# Side-chain swaps in a minibinder against a Pseudoxanthomonas DUF4019 domain-containing protein

Target, the DUF4019 domain-containing protein: MAEVAAQAAARIGLEDVDVPRLGMAAMRFINAIEQGQHEILWSAASATMRDGMPKDSFLGQLEQRHRELGRGTARRWVAVRVDQPAQRTRWQIGTYAVLEFSVKFGSIGLPHREVVTLRREEEGVWRLAGYAVKVA

Starting binder: QEKVSRIFEFRFENGKVTYTASKNFKKMVKLFEKFIKHLKKGKVDIENIESLEKFKEEIKKDKEIPEEEKEFFENFLEFLIEMRRRRRRR

This is the structural model for those sequences.
Amino acid sequence: MAEVAAQAAARIGLEDVDVPRLGMAAMRFINAIEQGQHEILWSAASATMRDGMPKDSFLGQLEQRHRELGRGTARRWVAVRVDQPAQRTRWQIGTYAVLEFSVKFGSIGLPHREVVTLRREEEGVWRLAGYAVKVA
Amino acid sequence: QEKVSRIFEFRFENGKVTYTASKNFKKMVKLFEKFIKHLKKGKVDIENIESLEKFKEEIKKDKEIPEEEKEFFENFLEFLIEMRRRRRRR
């Protein structure tokens, strides 16, 4: 059973996850968020994100964030992890990459933690599955 | 009982590079372990652009590092450097 599971994981490419590409993908989403490309972000989001959040709620949250915080400065990539939800979680089954950035917002540069969650879709494409920012 | 199986986590914050990984993700773990070893050998300051740039050039010229590993290391370094140099820093 363990050998079969390992073979299945290899066939879907988990052993070949490219960490730098995950970072670049997260930054492309962050850049789009900061440029106000909210409709494009929704159309490119994972099915998980689209199923878990109404479009109007998504766009409203991004607009409010943009109005309140503006563009980040001094952003640093500080962590990346890849998780698979265990049984009996609220998350849909799948492989998720969670990237954490330290970033400053506002005129005084208040520290925040910015978290981008990506989900691995079919054919190995990583799509936006979550975005959160909180004061550090 | 965890609700999430952690495949790996890499953290590079506060001047430290640390990780955890499951045994079943062997290739990525091996590459990152080698990356960390090279960072330590080169005494690289991951918060300093000049240190990262210098290290990238040292990796490029190092004849003992297999080309596949060089590509991984250089791409990672380029991303870290880009994060430090972002044009939208305000």

All structures were predicted, and every statement about binding rests on a computed assessment of those models rather than on measurement.

## Peripheral charges and the first helix

The E47P swap replaced binder Glu47, a loop residue that formed a salt bridge with target Arg76. The variant ranked lower than the starting design, which remained the reference. It could not be placed reliably on the target, so any explanation is tentative, but proline both removes the charge and restricts the backbone.

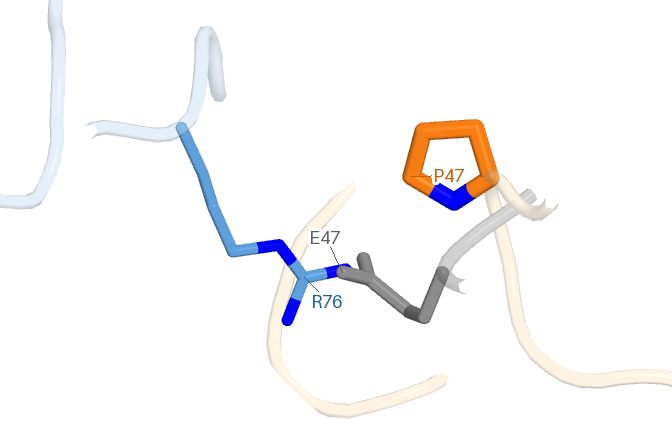
E47P beside target Arg76, with the old side chain in gray, the new one in orange and target residues in blue. Each close-up shows one of several predicted models, with close polar atoms joined by dashes; the text counts only contacts that most of the models share.

In helix 4 of the binder, R88Y removed an arginine that lay near the like charge of target Arg71. Predicted affinity was essentially unchanged, and the swap was not kept. Tyr88 found no consistent partner, suggesting that this position mattered little.

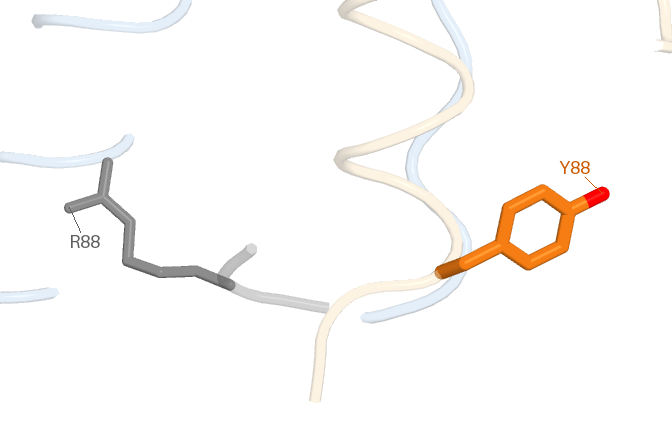
R88Y, with the old binder laid onto the new pose and no target residue near enough to be drawn.

M28K put lysine in place of a helix 1 methionine that rested against target Val17 and Val19. This variant was expected to be a stronger binder and became the reference. Lys28 only grazed target Ile12 and Leu14, but binder Val29, Glu68 and Phe72 all gained contact with Leu14, while Phe10 and Phe12 lost some hydrophobic contacts. The benefit probably came from this repacking around Leu14 more than from the lysine's own contacts.

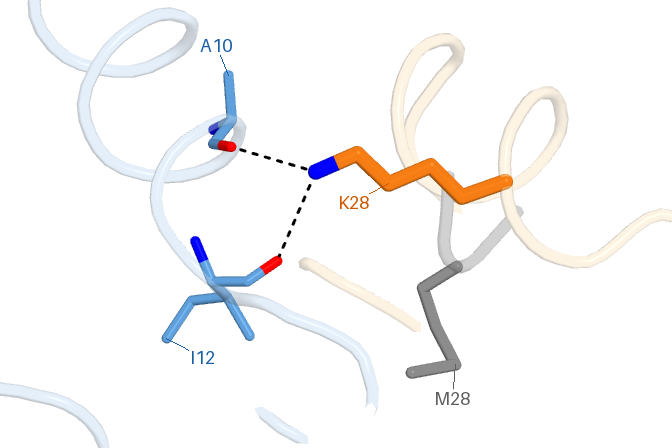
M28K near target Ala10 and Ile12, with the old binder laid onto the new pose.

## The paired strand and helix 4

I7H and E68N were made together. Binder Ile7, in strand 1, shared a backbone hydrogen bond with target Val82 and lay against Val82 and Gln84; Glu68, in helix 4, touched target Leu14 near the like charge of Glu15. The pair was computed to be unfavorable. His7 met target Arg81 and hydrogen-bonded to Asp83, but the backbone bond was gone, and Asn68, Val29 and Phe72 of the binder were no longer on Leu14. Either disturbance could have been responsible.

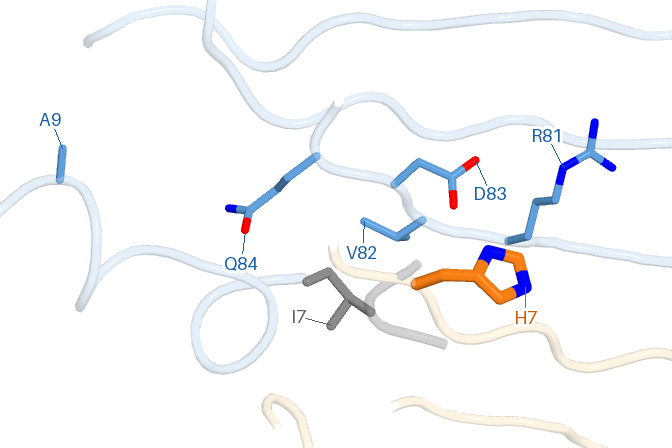
I7H with target Ala9, Arg81, Val82, Asp83 and Gln84.

Binder Leu80, in helix 4, leaned on target Trp77. With L80N, predicted affinity decreased. Asn80 made no lasting contact, and binder Phe12 also lost its packing against Trp77 and Val78. A short polar side chain was probably a poor cover for the tryptophan ring.

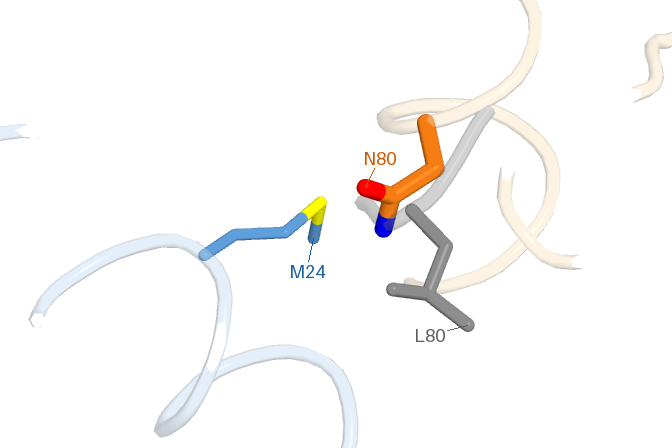
L80N near target Met24, with the old binder laid onto the new pose.

E9F altered a strand 1 glutamate that lay against target Arg81 and near the like charge of Glu100. The variant ranked far lower than the reference. No trustworthy complex emerged, leaving the cause uncertain, although a bulky ring may have been ill suited to these charged surroundings.

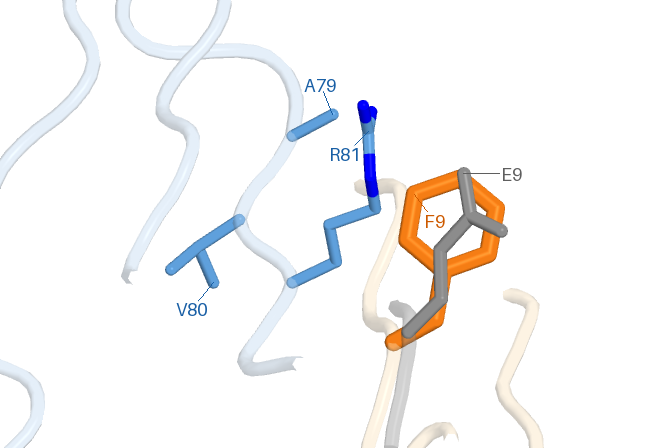
E9F with target Ala79, Val80 and Arg81.

F79I and L80F changed neighbors in helix 4, where Phe79 contacted target Pro20, Gly23 and Trp77, and Leu80 contacted Trp77. The combination was computed to be about neutral and was not adopted. Ile79 kept Pro20 and Trp77, and Phe80 stayed on Trp77, although binder Phe76 left it. Both positions remained hydrophobic, which may have preserved enough of the patch.

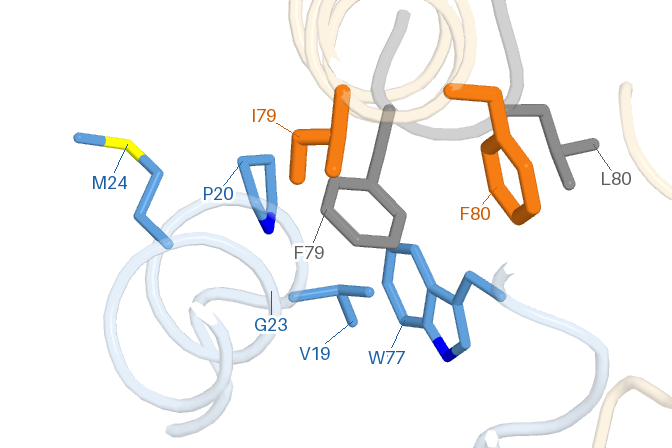
F79I and L80F with target Val19, Pro20, Gly23, Met24 and Trp77.

In the loop leading into the strand, E2M was paired with S5R. Binder Glu2 had touched target Thr89 and formed a salt bridge with Arg90, while Ser5 lay against target Gln84 and shared a backbone hydrogen bond with it. The variant ranked level with the reference, which was retained. Met2 touched target Pro85 instead, and Arg5 preserved the backbone bond, which may have mattered more than either side chain.

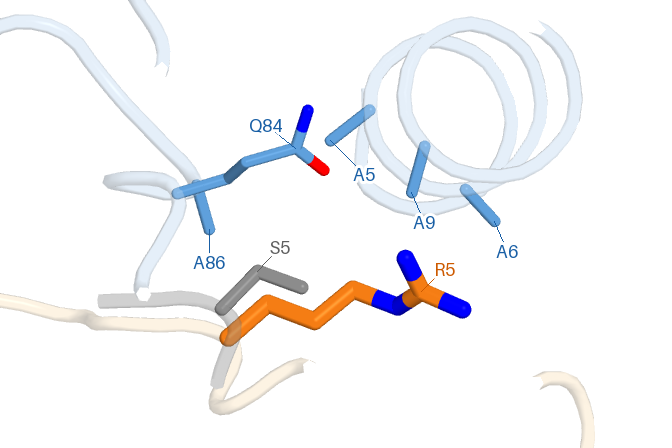
S5R with target Ala5, Ala6, Ala9, Gln84 and Ala86.

L80Q exchanged the leucine on target Trp77 for glutamine. It was predicted to weaken binding. Gln80 merely brushed the ring, and binder Val29 and Glu68 left target Leu14, despite some new contacts elsewhere. As with asparagine, a polar amide appeared unable to stand in for a hydrophobic side chain.

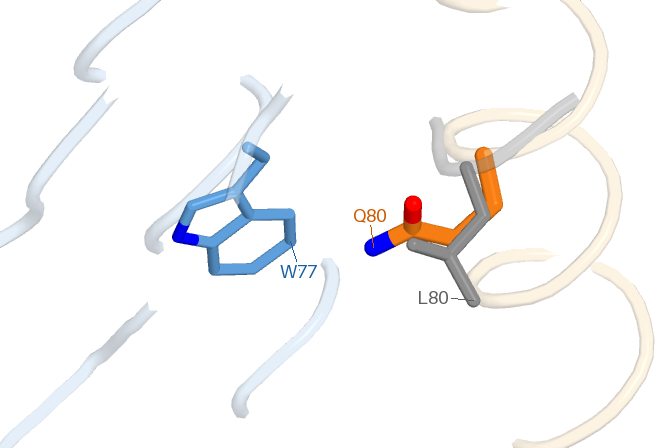
L80Q beside target Trp77, with the old binder laid onto the new pose.

E69A shortened a helix 4 glutamate that had only marginal contact with target Leu14. A weaker binder was expected from this swap. Ala69 had no persistent target contact, and binder Val29 and Glu68 both lost Leu14, so the glutamate may have helped to organize that patch indirectly.

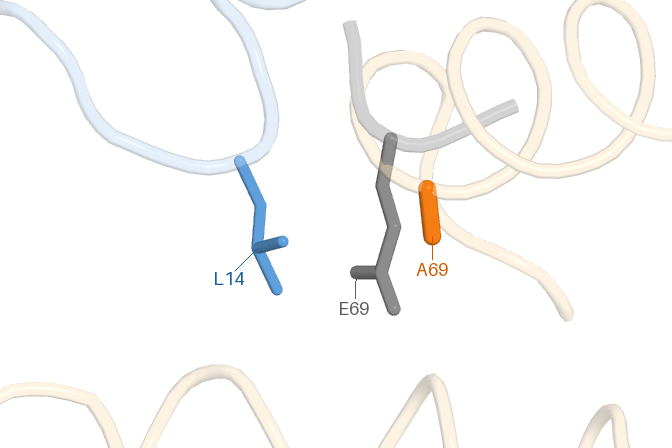
E69A beside target Leu14.

## The amino-terminal loop

Binder Val4 sat against target Asp83. V4L left predicted affinity about where it was and was not carried forward. Leu4 made only glancing contact with Asp83 and Thr89, and the backbone hydrogen bond between binder Lys3 and target Ala86 disappeared, suggesting that this end of the pairing contributed little.

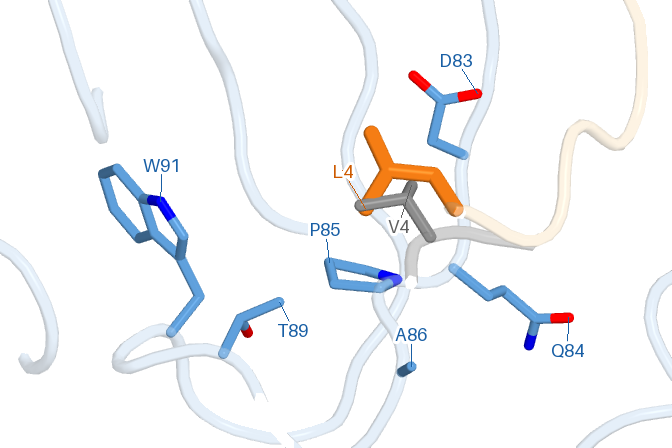
V4L with target Asp83, Gln84, Pro85, Ala86, Thr89 and Trp91.

Q1M replaced the binder's terminal glutamine, which had no regular contact with the target. The variant ranked higher and became the reference. Met1 had no such contact either, so the interface offered no explanation for the gain.

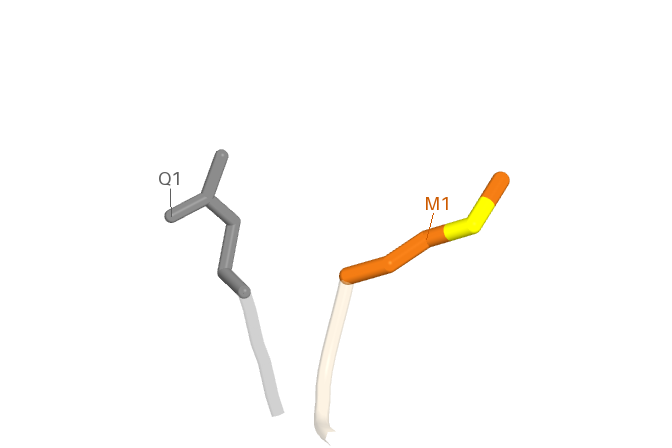
Q1M, with no target residue near enough to be drawn.

## Strand and helix along target Arg76 to Asp83

F12Y added a hydroxyl to a strand 1 phenylalanine that contacted target Trp77 and Val78 and formed a backbone hydrogen bond with Val78. Predicted affinity increased, and the swap was carried forward. Tyr12 kept the backbone bond and the contact with Trp77. Binder Phe10 now reached Trp77 too, and Phe79 gained target Val19 and Val80, while Phe76 withdrew from Val19 and Trp77. No hydrogen bond from the hydroxyl to the target was seen, so rearranged aromatic packing was the likelier cause.

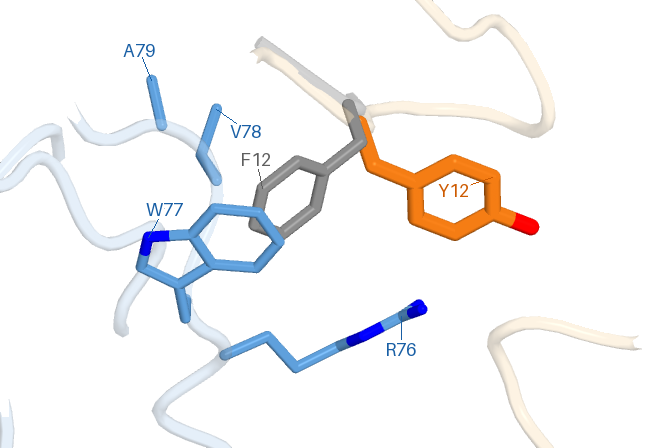
F12Y with target Arg76, Trp77, Val78 and Ala79.

E9Y placed tyrosine where binder Glu9 lay against target Arg81. This was computed to be strongly unfavorable. Tyr9 still touched Arg81, while binder Phe79 lost target Val80 and Leu99 and other contacts formed, changes that did not clearly account for so large a drop. Together with E9F, the result suggested that a small or acidic side chain suited the position beside Arg81 better than an aromatic ring.

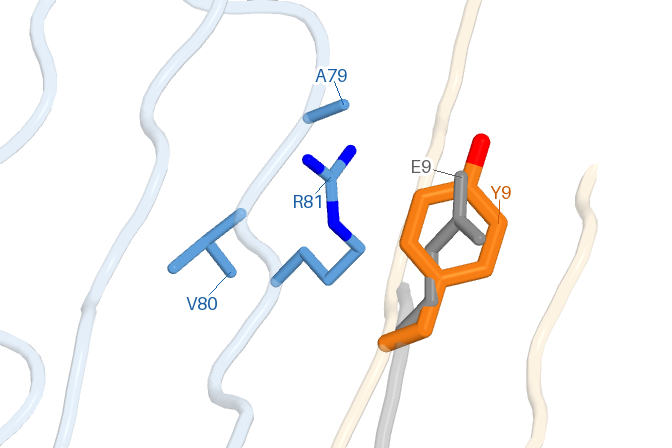
E9Y with target Ala79, Val80 and Arg81.

R6E was combined with Y12L. Binder Arg6, just before the strand, lay against target Arg81 and Asp83 and formed a salt bridge with the latter; Tyr12 contacted Trp77 and bonded to the Val78 backbone. The variant was expected to be a weaker binder. Glu6 moved to target Arg11 and Ile12 and made a backbone hydrogen bond with Gln84, while Leu12 kept its backbone bond but lost Trp77. The missing salt bridge and the missing ring were both plausible causes.

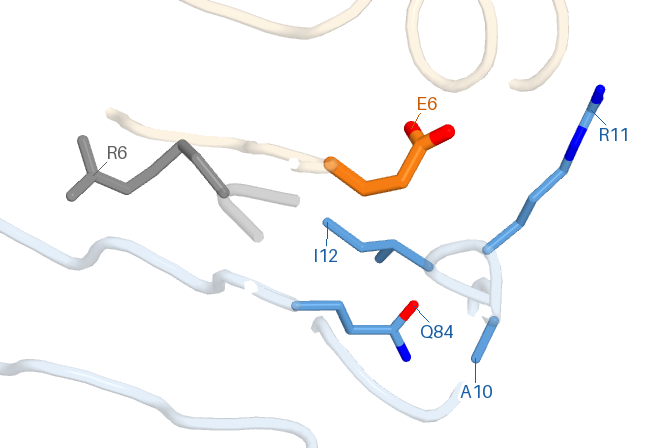
R6E near target Ala10, Arg11, Ile12 and Gln84, with the old binder laid onto the new pose.

F79I was then made alone, in a reference where Phe79 touched target Val19, Gly23, Trp77, Val80 and Leu99. Predicted affinity decreased sharply. Ile79 reached only Gly23 and Met24, and the binder settled differently, with Phe10 leaving Trp77 and Phe25 and Val29 leaving Leu14. Isoleucine was probably too short to fill this site. Its earlier tolerance may have reflected compensation by Phe80, or a smaller role for Phe79 before F12Y.

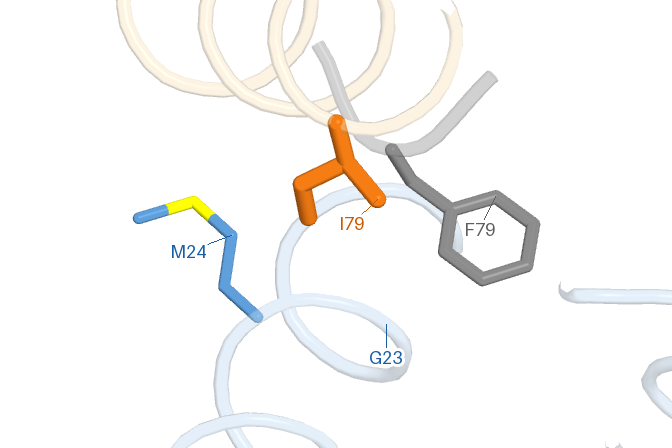
F79I near target Gly23 and Met24, with the old binder laid onto the new pose.

R6Y and N24E replaced the arginine bridging to target Asp83 and a helix 1 asparagine with no stable target contact. Together they were predicted to weaken binding. Tyr6 still lay against Arg81 and Asp83, without the salt bridge. The binder changed position, forming salt bridges from Glu24 to target Arg11 and from Glu9 to Arg81, while Val29 and Glu68 lost Leu14. The new charge pairs apparently did not repay the losses, though neither swap could be blamed alone.

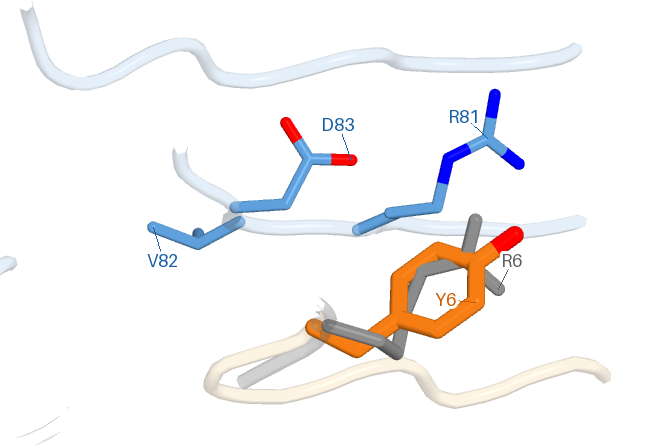
R6Y with target Arg81, Val82 and Asp83.

M83E and R87E introduced acidic residues into helix 4, where Met83 touched target Gly23 and Trp77, and Arg87 pressed against the like-charged target Arg76. The pair was computed to be favorable and was adopted. Glu83 stayed on Trp77 and Glu87 formed a salt bridge with Arg76, although binder Phe79 lost target Val80. Turning repulsion into attraction was a likely reason, but the swaps were not tested separately.

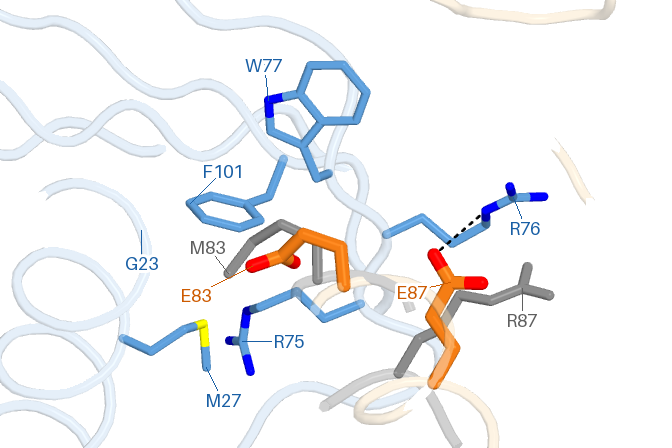
M83E and R87E with target Gly23, Met27, Arg75, Arg76, Trp77 and Phe101.

## The resulting interface

The best design carried Q1M, F12Y, M28K, M83E and R87E. It ranked far higher than the starting binder, and its interface was predicted with confidence.

Final binder: MEKVSRIFEFRYENGKVTYTASKNFKKKVKLFEKFIKHLKKGKVDIENIESLEKFKEEIKKDKEIPEEEKEFFENFLEFLIEERRRERRR

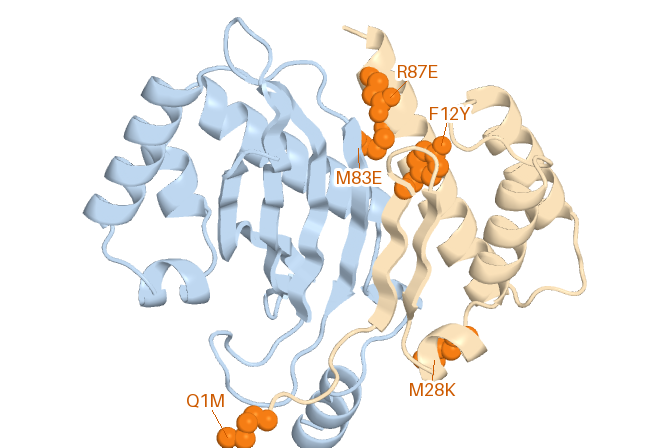
The final complex, with the target in pale blue, the binder in pale orange and side chains that differ from the start as orange spheres.

The predictions favored a binder that paired its backbone with target Val78, Val80, Val82 and Gln84, through binder positions 5, 7, 8, 10 and 12. Around target Trp77, they favored aromatic and hydrophobic side chains: Phe10, tyrosine over phenylalanine at 12, phenylalanine at 79 and a nonpolar residue at 80. Target Leu14 anchored another patch, met by binder Phe25, Val29, Glu68 and Phe72. Contacts there appeared with Lys28 and were lost in several lower-ranked variants.

Complementary charges bordered these patches. Binder Glu47 and Glu87 paired with target Arg76, Arg6 with target Asp83, Arg11 with target Glu100, and Glu13 with target Arg113, although the last two pairs were never varied.

The models argued against aromatic rings at binder position 9, polar amides at 80, isoleucine at 79 without other changes, proline at 47 and alanine at 69. Replacing Arg6 or Ile7 also looked risky, though only in combined swaps. Positions 2, 4, 5 and 88 tolerated the changes tried, with no predicted gain in affinity.